Designing a Minibinder for a Phage Tail Protein

The target is a phage tail protein from an unclassified Pseudonocardia, possibly just one domain of it.

Target sequence: MPAFTSLQQRQQQLIRKALNGGIWVAPSSAAAPTAMSSGASSDPAALPANYTDVGYITKDDGASWSRDMDTSDTTSWGAFEPTRRDITSDVTNLKFTMQETKRLSLELSYGVDLSAVTPTATTGEVAFNQASANTTIYRRFLAIMADGVGLDAVYIARFCPRMSITTVDDQSWTDGNELQWPVTGTAFVDPVLGYAVRHFFFGPGWKSQLVAAGFPAAT

Starting sequence of the 93-residue binder: GDDDDEEDAALMEELLEKFRQFLRDHYADAADELAAAAGIDADDPDDDPLDLFPPRVLRANMLQNMAFLKKDKKVKNYPRYKKLAAKQLRKWS

Computed backbone of the complex, before any changes:
């Protein structure tokens, strides 16, 4: 008779932590990445033009993903459980808190385009109105997490080709914490690409563990 | 019966109009590009955004529309919209 431990198929090397990572933002006109890696080592590829790092984000949130789904159940006479279930809603959100006070953080938090804002020549003062004309700005978002470095590195990326900031959380002005820019973006379907989120798994650590992860070996 | 069918048809049209508004709200900036890519005259302002997207994209967009309707406190008919959406999503599969 097999021991209980022989029935277990646990693989500790497949347990991951997002030890590092970042969020990059590009205009909707920027190229969508079709691959995140290059070469036999599966190293991170250069990002397409015009992808800009948001900078430091808080550790507590990191890049927080949620997927909100709903279903519609069909019930039938004489059955205690639903006889049919259909998915009726599906939306993905990305929550993160930026720590840098700069044009990109302001643009994301206030839903504005500040590219034409010119500082006052004598003082360097920047001023703009918060009340925008109900125009939603859509951008491409790319989030990458890294587990490990060098030949053991595993990367996971999520690309959202059409994301807008839909929620801005409270900001506190205090000397107890750094000034934070907390935002939640909602991933919309890109009407040309036909998806809201694309997932990438890459890196030399990922490539070396493909079979253990349940995929065919790389050729 | 007949009353249920008429009420369902009215609710479906309400749902589809909310969906058109969702597409207008979130895709107005892309409408000209979508019309050009589809070979459709963008200057014909019949204002039916459903014609700008292939069915698979309409399906994906409806899933997102329903997530917004679920959270919208002004929406009172969400459970019935959800059932009608399941029917419409099957048509776009």
């Amino acid at each position: 008779m097999p021991a209980f431990t022989s029935l277990q198929q646990r693989q500790q090397q497949l347990i991951r932590k997002a030890l590092n990572g970042g969020i990059w933002v590009a205009p909707s006109s920027a190229a969508a990445p079709t691959a995140m890696s290059s070469g036999a080592s599966s190293d991170p590829a250069a990002l397409p033009a015009n992808y800009t790092d948001v900078g430091y984000i808080t550790k507590d949130d990191g890049a927080s993903w949620s997927r909100d789904m709903d279903t519609s159940d069909t019930t039938s006479w004489g059955a205690f459980e639903p006889t049919r279930r259909d998915i009726t809603s599906d939306v993905t959100n990305l929550k993160f808190t930026m720590q840098e006070t700069k044009r990109l953080s302001l643009e994301l938090s206030y839903g504005v385009d500040l590219s034409a804002v010119t500082p006052t020549a004598t003082t360097g003062e920047v001023a703009f109105n918060q009340a925008s004309a109900n125009t939603t700005i859509y951008r491409r978002f790319l989030a990458i997490m890294a587990d490990g470095v060098g030949l053991d590195a595993v990367y996971i990326a999520r690309f959202c080709p059409r994301m807008s900031i839909t929620t801005v959380d409270d900001q506190s002005w205090t000397d107890g914490n750094e000034l934070q820019w907390p935002v939640t973006g909602t991933a919309f379907v890109d009407p040309v690409l036909g998806y809201a989120v694309r997932h990438f798994f890459f890196g030399p650590g990922w490539k070396s563990q493909l079979v253990a992860a349940g995929f065919p070996a790389a050729t | 019966g007949d009353d249920d069918d008429e009420e369902d048809a009215a609710l479906m049209e309400e749902l589809l109009e909310k969906f058109r508004q969702f597409l207008r709200d979130h895709y107005a900036d892309a409408a000209d590009e979508l019309a050009a890519a589809a070979g459709i005259d963008a200057d014909d302002p019949d204002d039916d955004p459903l014609d700008l997207f292939p069915p698979r994209v309409l399906r994906a967009n409806m899933l997102q529309n329903m997530a917004f309707l679920k959270k919208d406190k002004k929406v009172k008919n969400y459970p019935r919209y959800k059932k009608l959406a399941a029917k419409q999503l099957r048509k776009w599969s």

The site spans target strands around D68–S72, R84–V91 and T186–A187, along with loop residues including Y138, R162, F188, V189 and P191. Three binder helices and a loop lie against it. All structures and binding effects here are computed, and none has been measured. Every substitution is in the binder, and each variant is compared with the parent sequence, the best design up to that point.

1. Problem: What does K91A, in helix 3, do to predicted binding? Solution: The variant ranks about the same, and the parent stays. Neither lysine nor alanine makes a lasting contact with the target, so the lost positive charge appears to matter little.

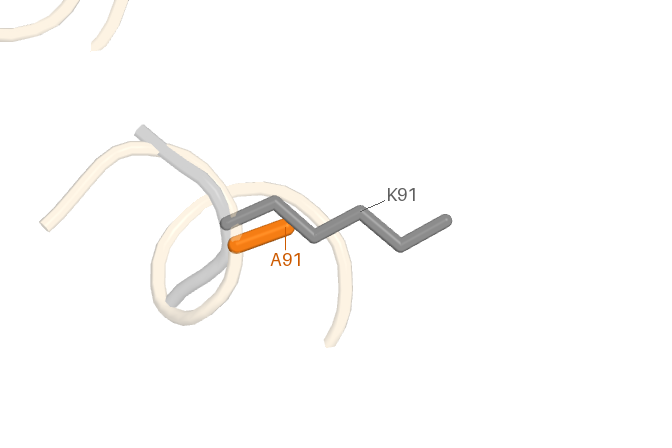
K91A has no target residue near enough to draw; close-ups show the old side chain in gray, the new one in orange and target residues in blue. The close-ups each come from a single predicted structure, whose polar contacts are dashed; the text goes by what most predictions agree on, which may be fewer bonds.

2. Problem: How does F53Y, in a binder loop, compare with the parent? Solution: It is predicted to weaken binding and is dropped. F53 rests against target P191, while Y53 has no persistent contact, although binder Y27 picks up packing with target F188. Tyrosine adds a polar hydroxyl, which may be awkward in this nonpolar setting.

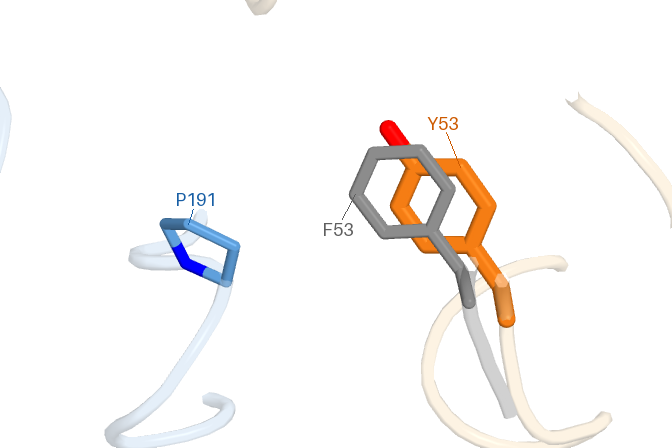
F53Y is shown beside target P191.

3. Problem: What follows from the loop substitution D47F? Solution: The variant is more likely to bind, by the model, and becomes the parent sequence. Neither residue stays in touch with the target, so contacts do not explain the gain. Replacing an acid with an aromatic ring might settle the binder's own acidic loop, but that is conjecture.

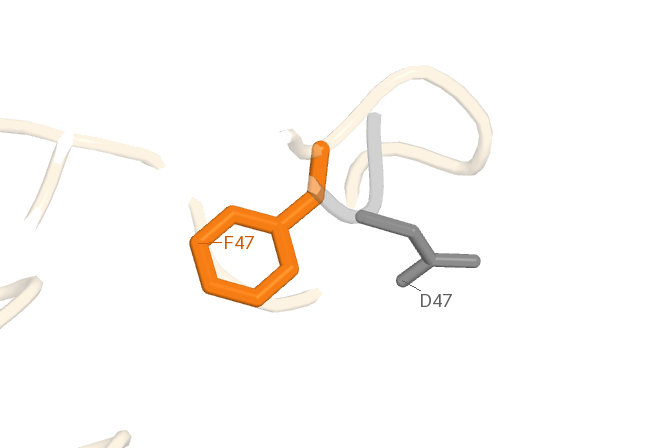
D47F is shown with no target residue in drawing range.

4. Problem: How do V57I and Q64N, both in helix 2, fare together? Solution: The ranking is essentially unchanged, and neither is kept. V57 only grazes target V189 and G194, whereas the larger isoleucine packs against them. Q64 hydrogen-bonds to the backbone of target A187 and V189 and lies against F188; the shorter asparagine retains only the A187 bond. A gain may offset a loss, but the pair cannot separate the two effects.

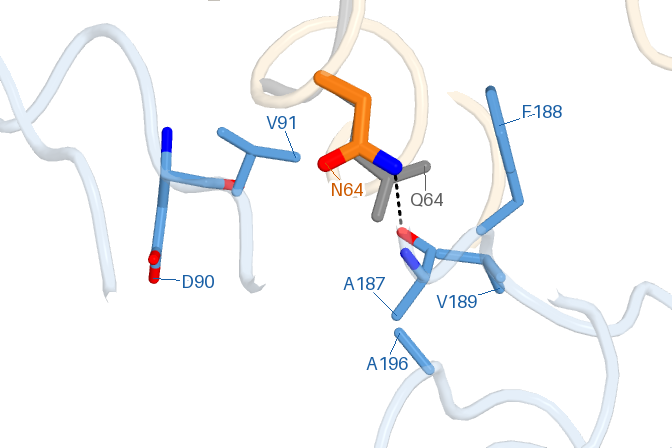
Q64N is shown among target D90, V91, A187, F188, V189 and A196.

5. Problem: What does F53Y do in the parent that carries F47? Solution: It ranks worse and is set aside. This time tyrosine keeps the packing on target P191. Binder L34 loses its contact with that proline, while V57 gains one, and binder Y27 and Q64 add packing on target F188 and V189, respectively. Losing the ring's contact therefore cannot explain both F53Y results. A hydroxyl that fits poorly among nonpolar neighbors could.

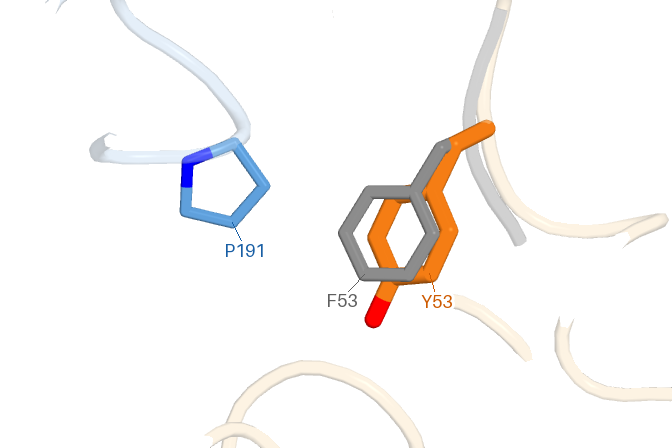
F53Y is shown with target P191.

6. Problem: What is the effect of Q64F in helix 2? Solution: It is expected to hurt binding greatly, so Q64 stays. Phenylalanine packs against target V91, T186, A187 and F188, but it cannot make glutamine's hydrogen bonds to the A187 and V189 backbone. Binder F68 also loses target T186, and binder L89 loses T88. New contacts elsewhere, including a salt bridge from binder K70 to target D70, do not rescue the variant. Covering backbone polar groups with a ring that cannot pair with them is a likely cost.

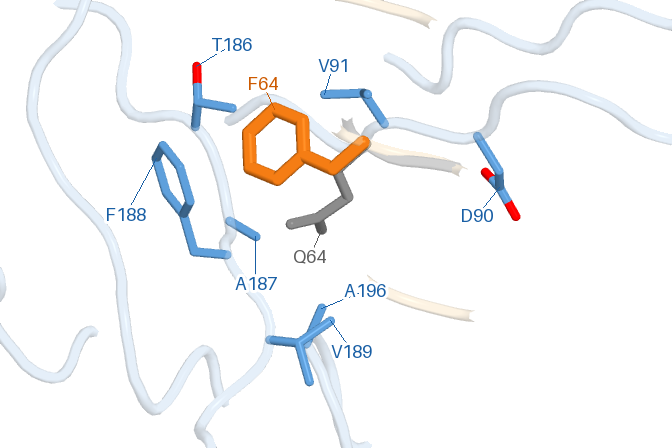
Q64F is shown among target D90, V91, T186, A187, F188, V189 and A196.

7. Problem: What happens with D29Y in helix 1 and A67M in helix 2? Solution: The variant ranks far worse and is discarded. In the parent, D29 forms a salt bridge with target R162, and the small A67 sits against target V91. The variant cannot be placed reliably on the target, so its contacts are unknown. Tyrosine removes the charge and methionine may crowd a tight spot, but either or both could be responsible.

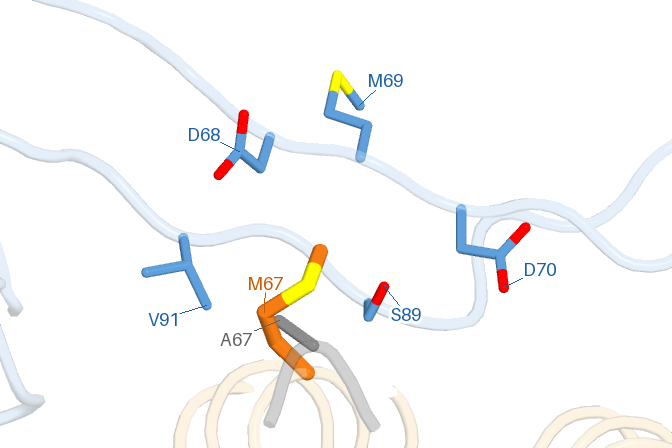
A67M is shown near target D68, M69, D70, S89 and V91.

8. Problem: How does Y27F in helix 1 fare when paired with F68E in helix 2? Solution: Predicted binding weakens sharply, and the parent stands. F27 still packs on target R162 and P191 but loses the packing and backbone hydrogen bond that tyrosine makes with V189. F68 lies against target T186 and F188, whereas glutamate only brushes F188. Binder K71 also loses a salt bridge to target D68, while binder K70 gains one to D70. Both the missing hydroxyl and the charge beside an aromatic ring are plausible costs, and their shares are unknown.

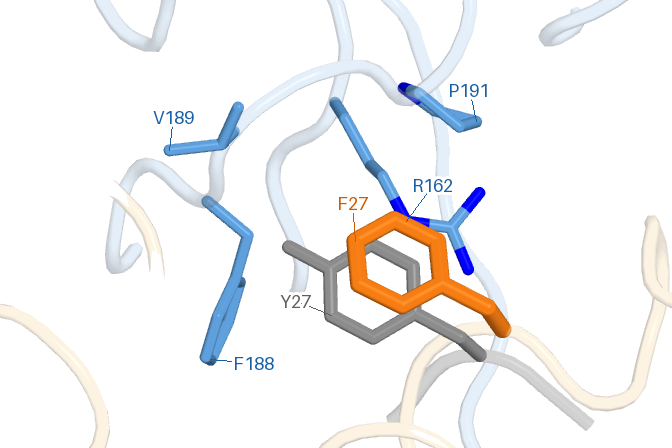
Y27F is shown with target R162, F188, V189 and P191.

9. Problem: What comes of A30S in helix 1 together with N61I in helix 2? Solution: The pair is predicted to strengthen binding, and both join D47F in the parent sequence. A30 hardly reaches target P191, while serine hydrogen-bonds to target R162, which binder D29 already engages. N61 only skims target V189, while isoleucine packs against it. A hydroxyl suits arginine and a branched hydrocarbon suits valine, so either may contribute, but neither is tested alone.

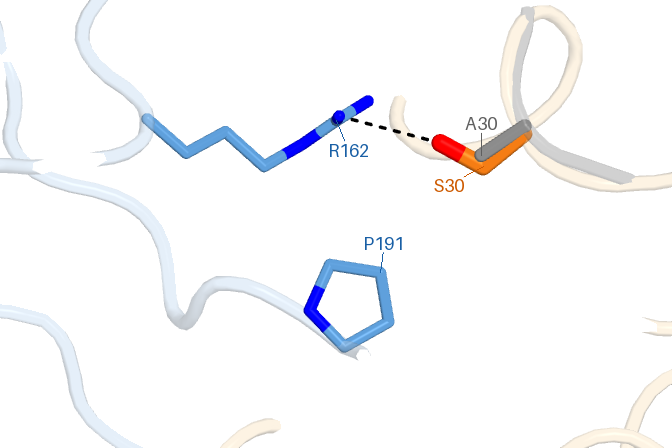
A30S is shown with target R162 and P191.

10. Problem: Does R56K, in helix 2, change the ranking? Solution: It makes no appreciable difference and is not adopted. The positive charge is preserved, and neither side chain holds a contact with the target.

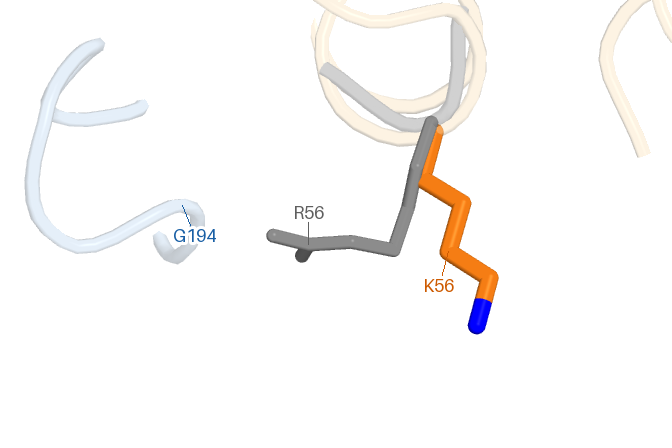
R56K is shown near target G194.

11. Problem: What does Q64N do by itself in the current parent? Solution: The variant is far less likely to bind, by the model, and is rejected. Asparagine keeps the hydrogen bond to target A187 and the packing on V189, but loses the V189 backbone bond and the F188 contact. Binder A67, F68 and K70 also lose packing on target V91, T186 and D70, respectively, though other contacts appear, such as binder N65 with F188. The shorter amide seems unable to span both backbone sites. Variant 4 tolerates that loss, perhaps because of V57I or its different parent, so the cost appears to depend on context.

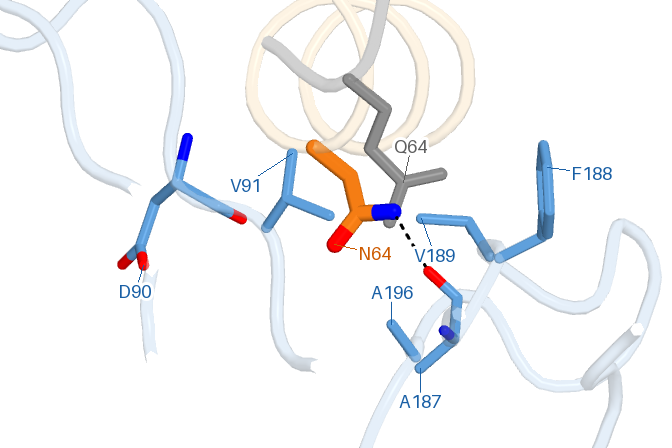
Q64N is shown with target D90, V91, A187, F188, V189 and A196.

12. Problem: What is the result of D3G, at the start of helix 1? Solution: Predicted binding stays about level, and the parent is retained. Neither residue engages the target. Glycine can loosen a helix, but that probably matters little so close to the chain's end.

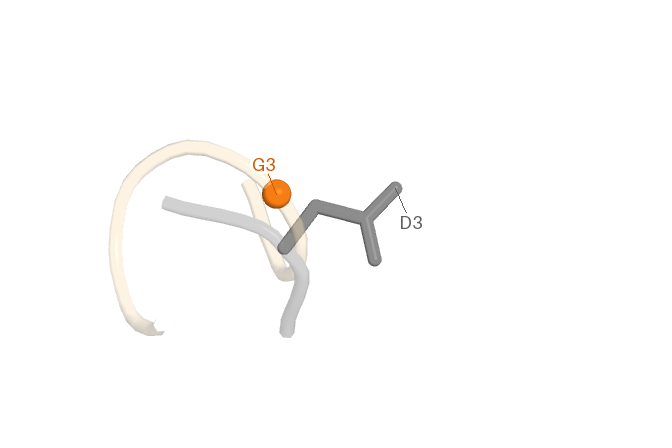
D3G is shown without target residues, as none lies close enough.

13. Problem: How does A10R, also in helix 1, compare? Solution: It ranks much like the parent and is not carried forward. The long, charged arginine finds no regular partner on the target, just as alanine has none.

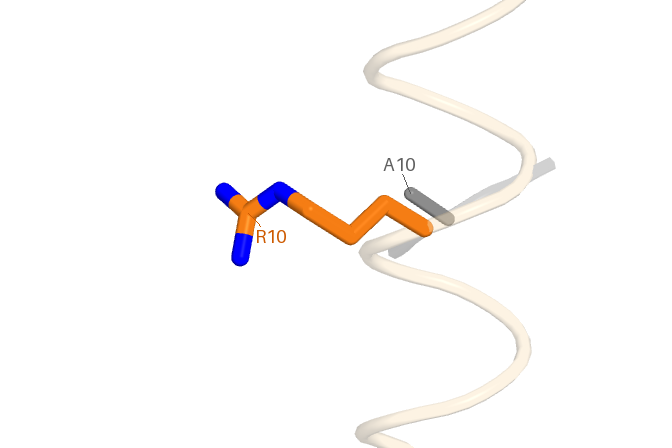
A10R is shown with no target residue near enough to appear.

14. Problem: What does Y27M do to the interface of helix 1? Solution: It is expected to hurt binding severely, so tyrosine remains. Methionine packs on target R162, F188 and P191 but loses both the packing and the backbone hydrogen bond at V189. Around P191, binder L34 drops away as S30 and V57 make contact. F27 in variant 8 loses the same V189 interactions, which suggests that a hydroxyl held out on a rigid ring supplies something nonpolar packing cannot.

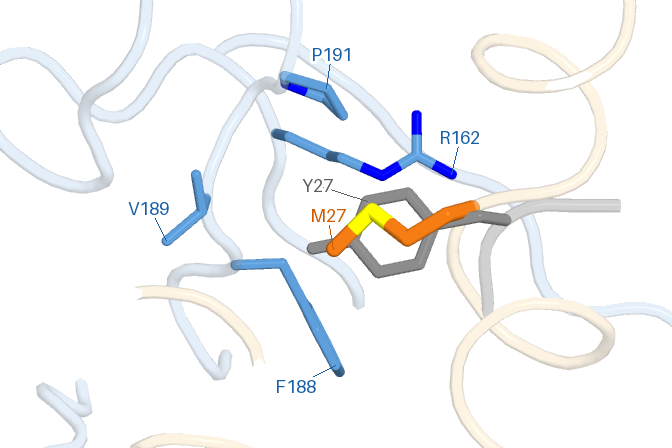
Y27M is shown among target R162, F188, V189 and P191.

15. Problem: How does the loop substitution A42P fare alongside Q64N? Solution: The variant ranks far below the parent, and both are dropped. Position 42 has no sustained target contact as alanine or proline. N64 holds only the A187 backbone bond, giving up the V189 bond and the packing on F188 and V189. Binder K70 and K71 lose their contacts with target D70 and D68, while binder A86 gains one with D86. Q64N alone causes a large drop in this parent, so it could account for the result, though proline's effect is unresolved.

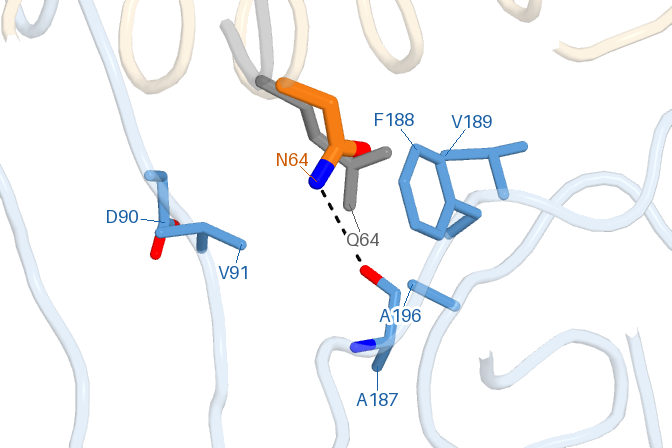
Q64N is shown near target D90, V91, A187, F188, V189 and A196.

The best design overall is variant 9, which carries A30S, D47F and N61I. It ranks better than the starting design, and its interface is predicted with confidence.

Final sequence: GDDDDEEDAALMEELLEKFRQFLRDHYADSADELAAAAGIDADDPDFDPLDLFPPRVLRAIMLQNMAFLKKDKKVKNYPRYKKLAAKQLRKWS

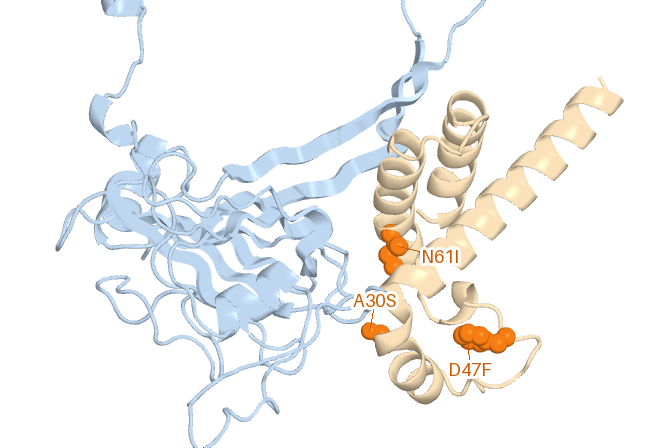
The final complex shows the target in pale blue, the binder in pale orange and the side chains that differ from the start as orange spheres.

The predictions favor a binder that pairs with the backbone of the target's A187–V189 stretch while packing around it. That calls for tyrosine at binder position 27 and glutamine at 64, each able to reach the V189 backbone. Nonpolar side chains cover the neighboring surface: F22 and F68 on target F188, A60 and I61 on V189, and L34 and F53 on P191. Target R162 is met by the acidic D29 and the hydroxyl of S30, although S30 and I61 are supported only as a pair. F47 is favored for reasons the contacts do not reveal.

Other modelled contacts are not tested by substitution. Binder H26 hydrogen-bonds to target Y138 and R162, L63 and M66 lie along the strand around target T88, and binder K71, K82 and R90 form salt bridges with target D68, D70 and D86, respectively.

The predictions argue against tyrosine at binder position 53, methionine at 27, and phenylalanine or, in most settings tried, asparagine at 64. They also disfavor the combinations D29Y with A67M and Y27F with F68E. The substitutions tried at positions 3, 10, 56 and 91, which make no lasting target contact, offer no predicted gain.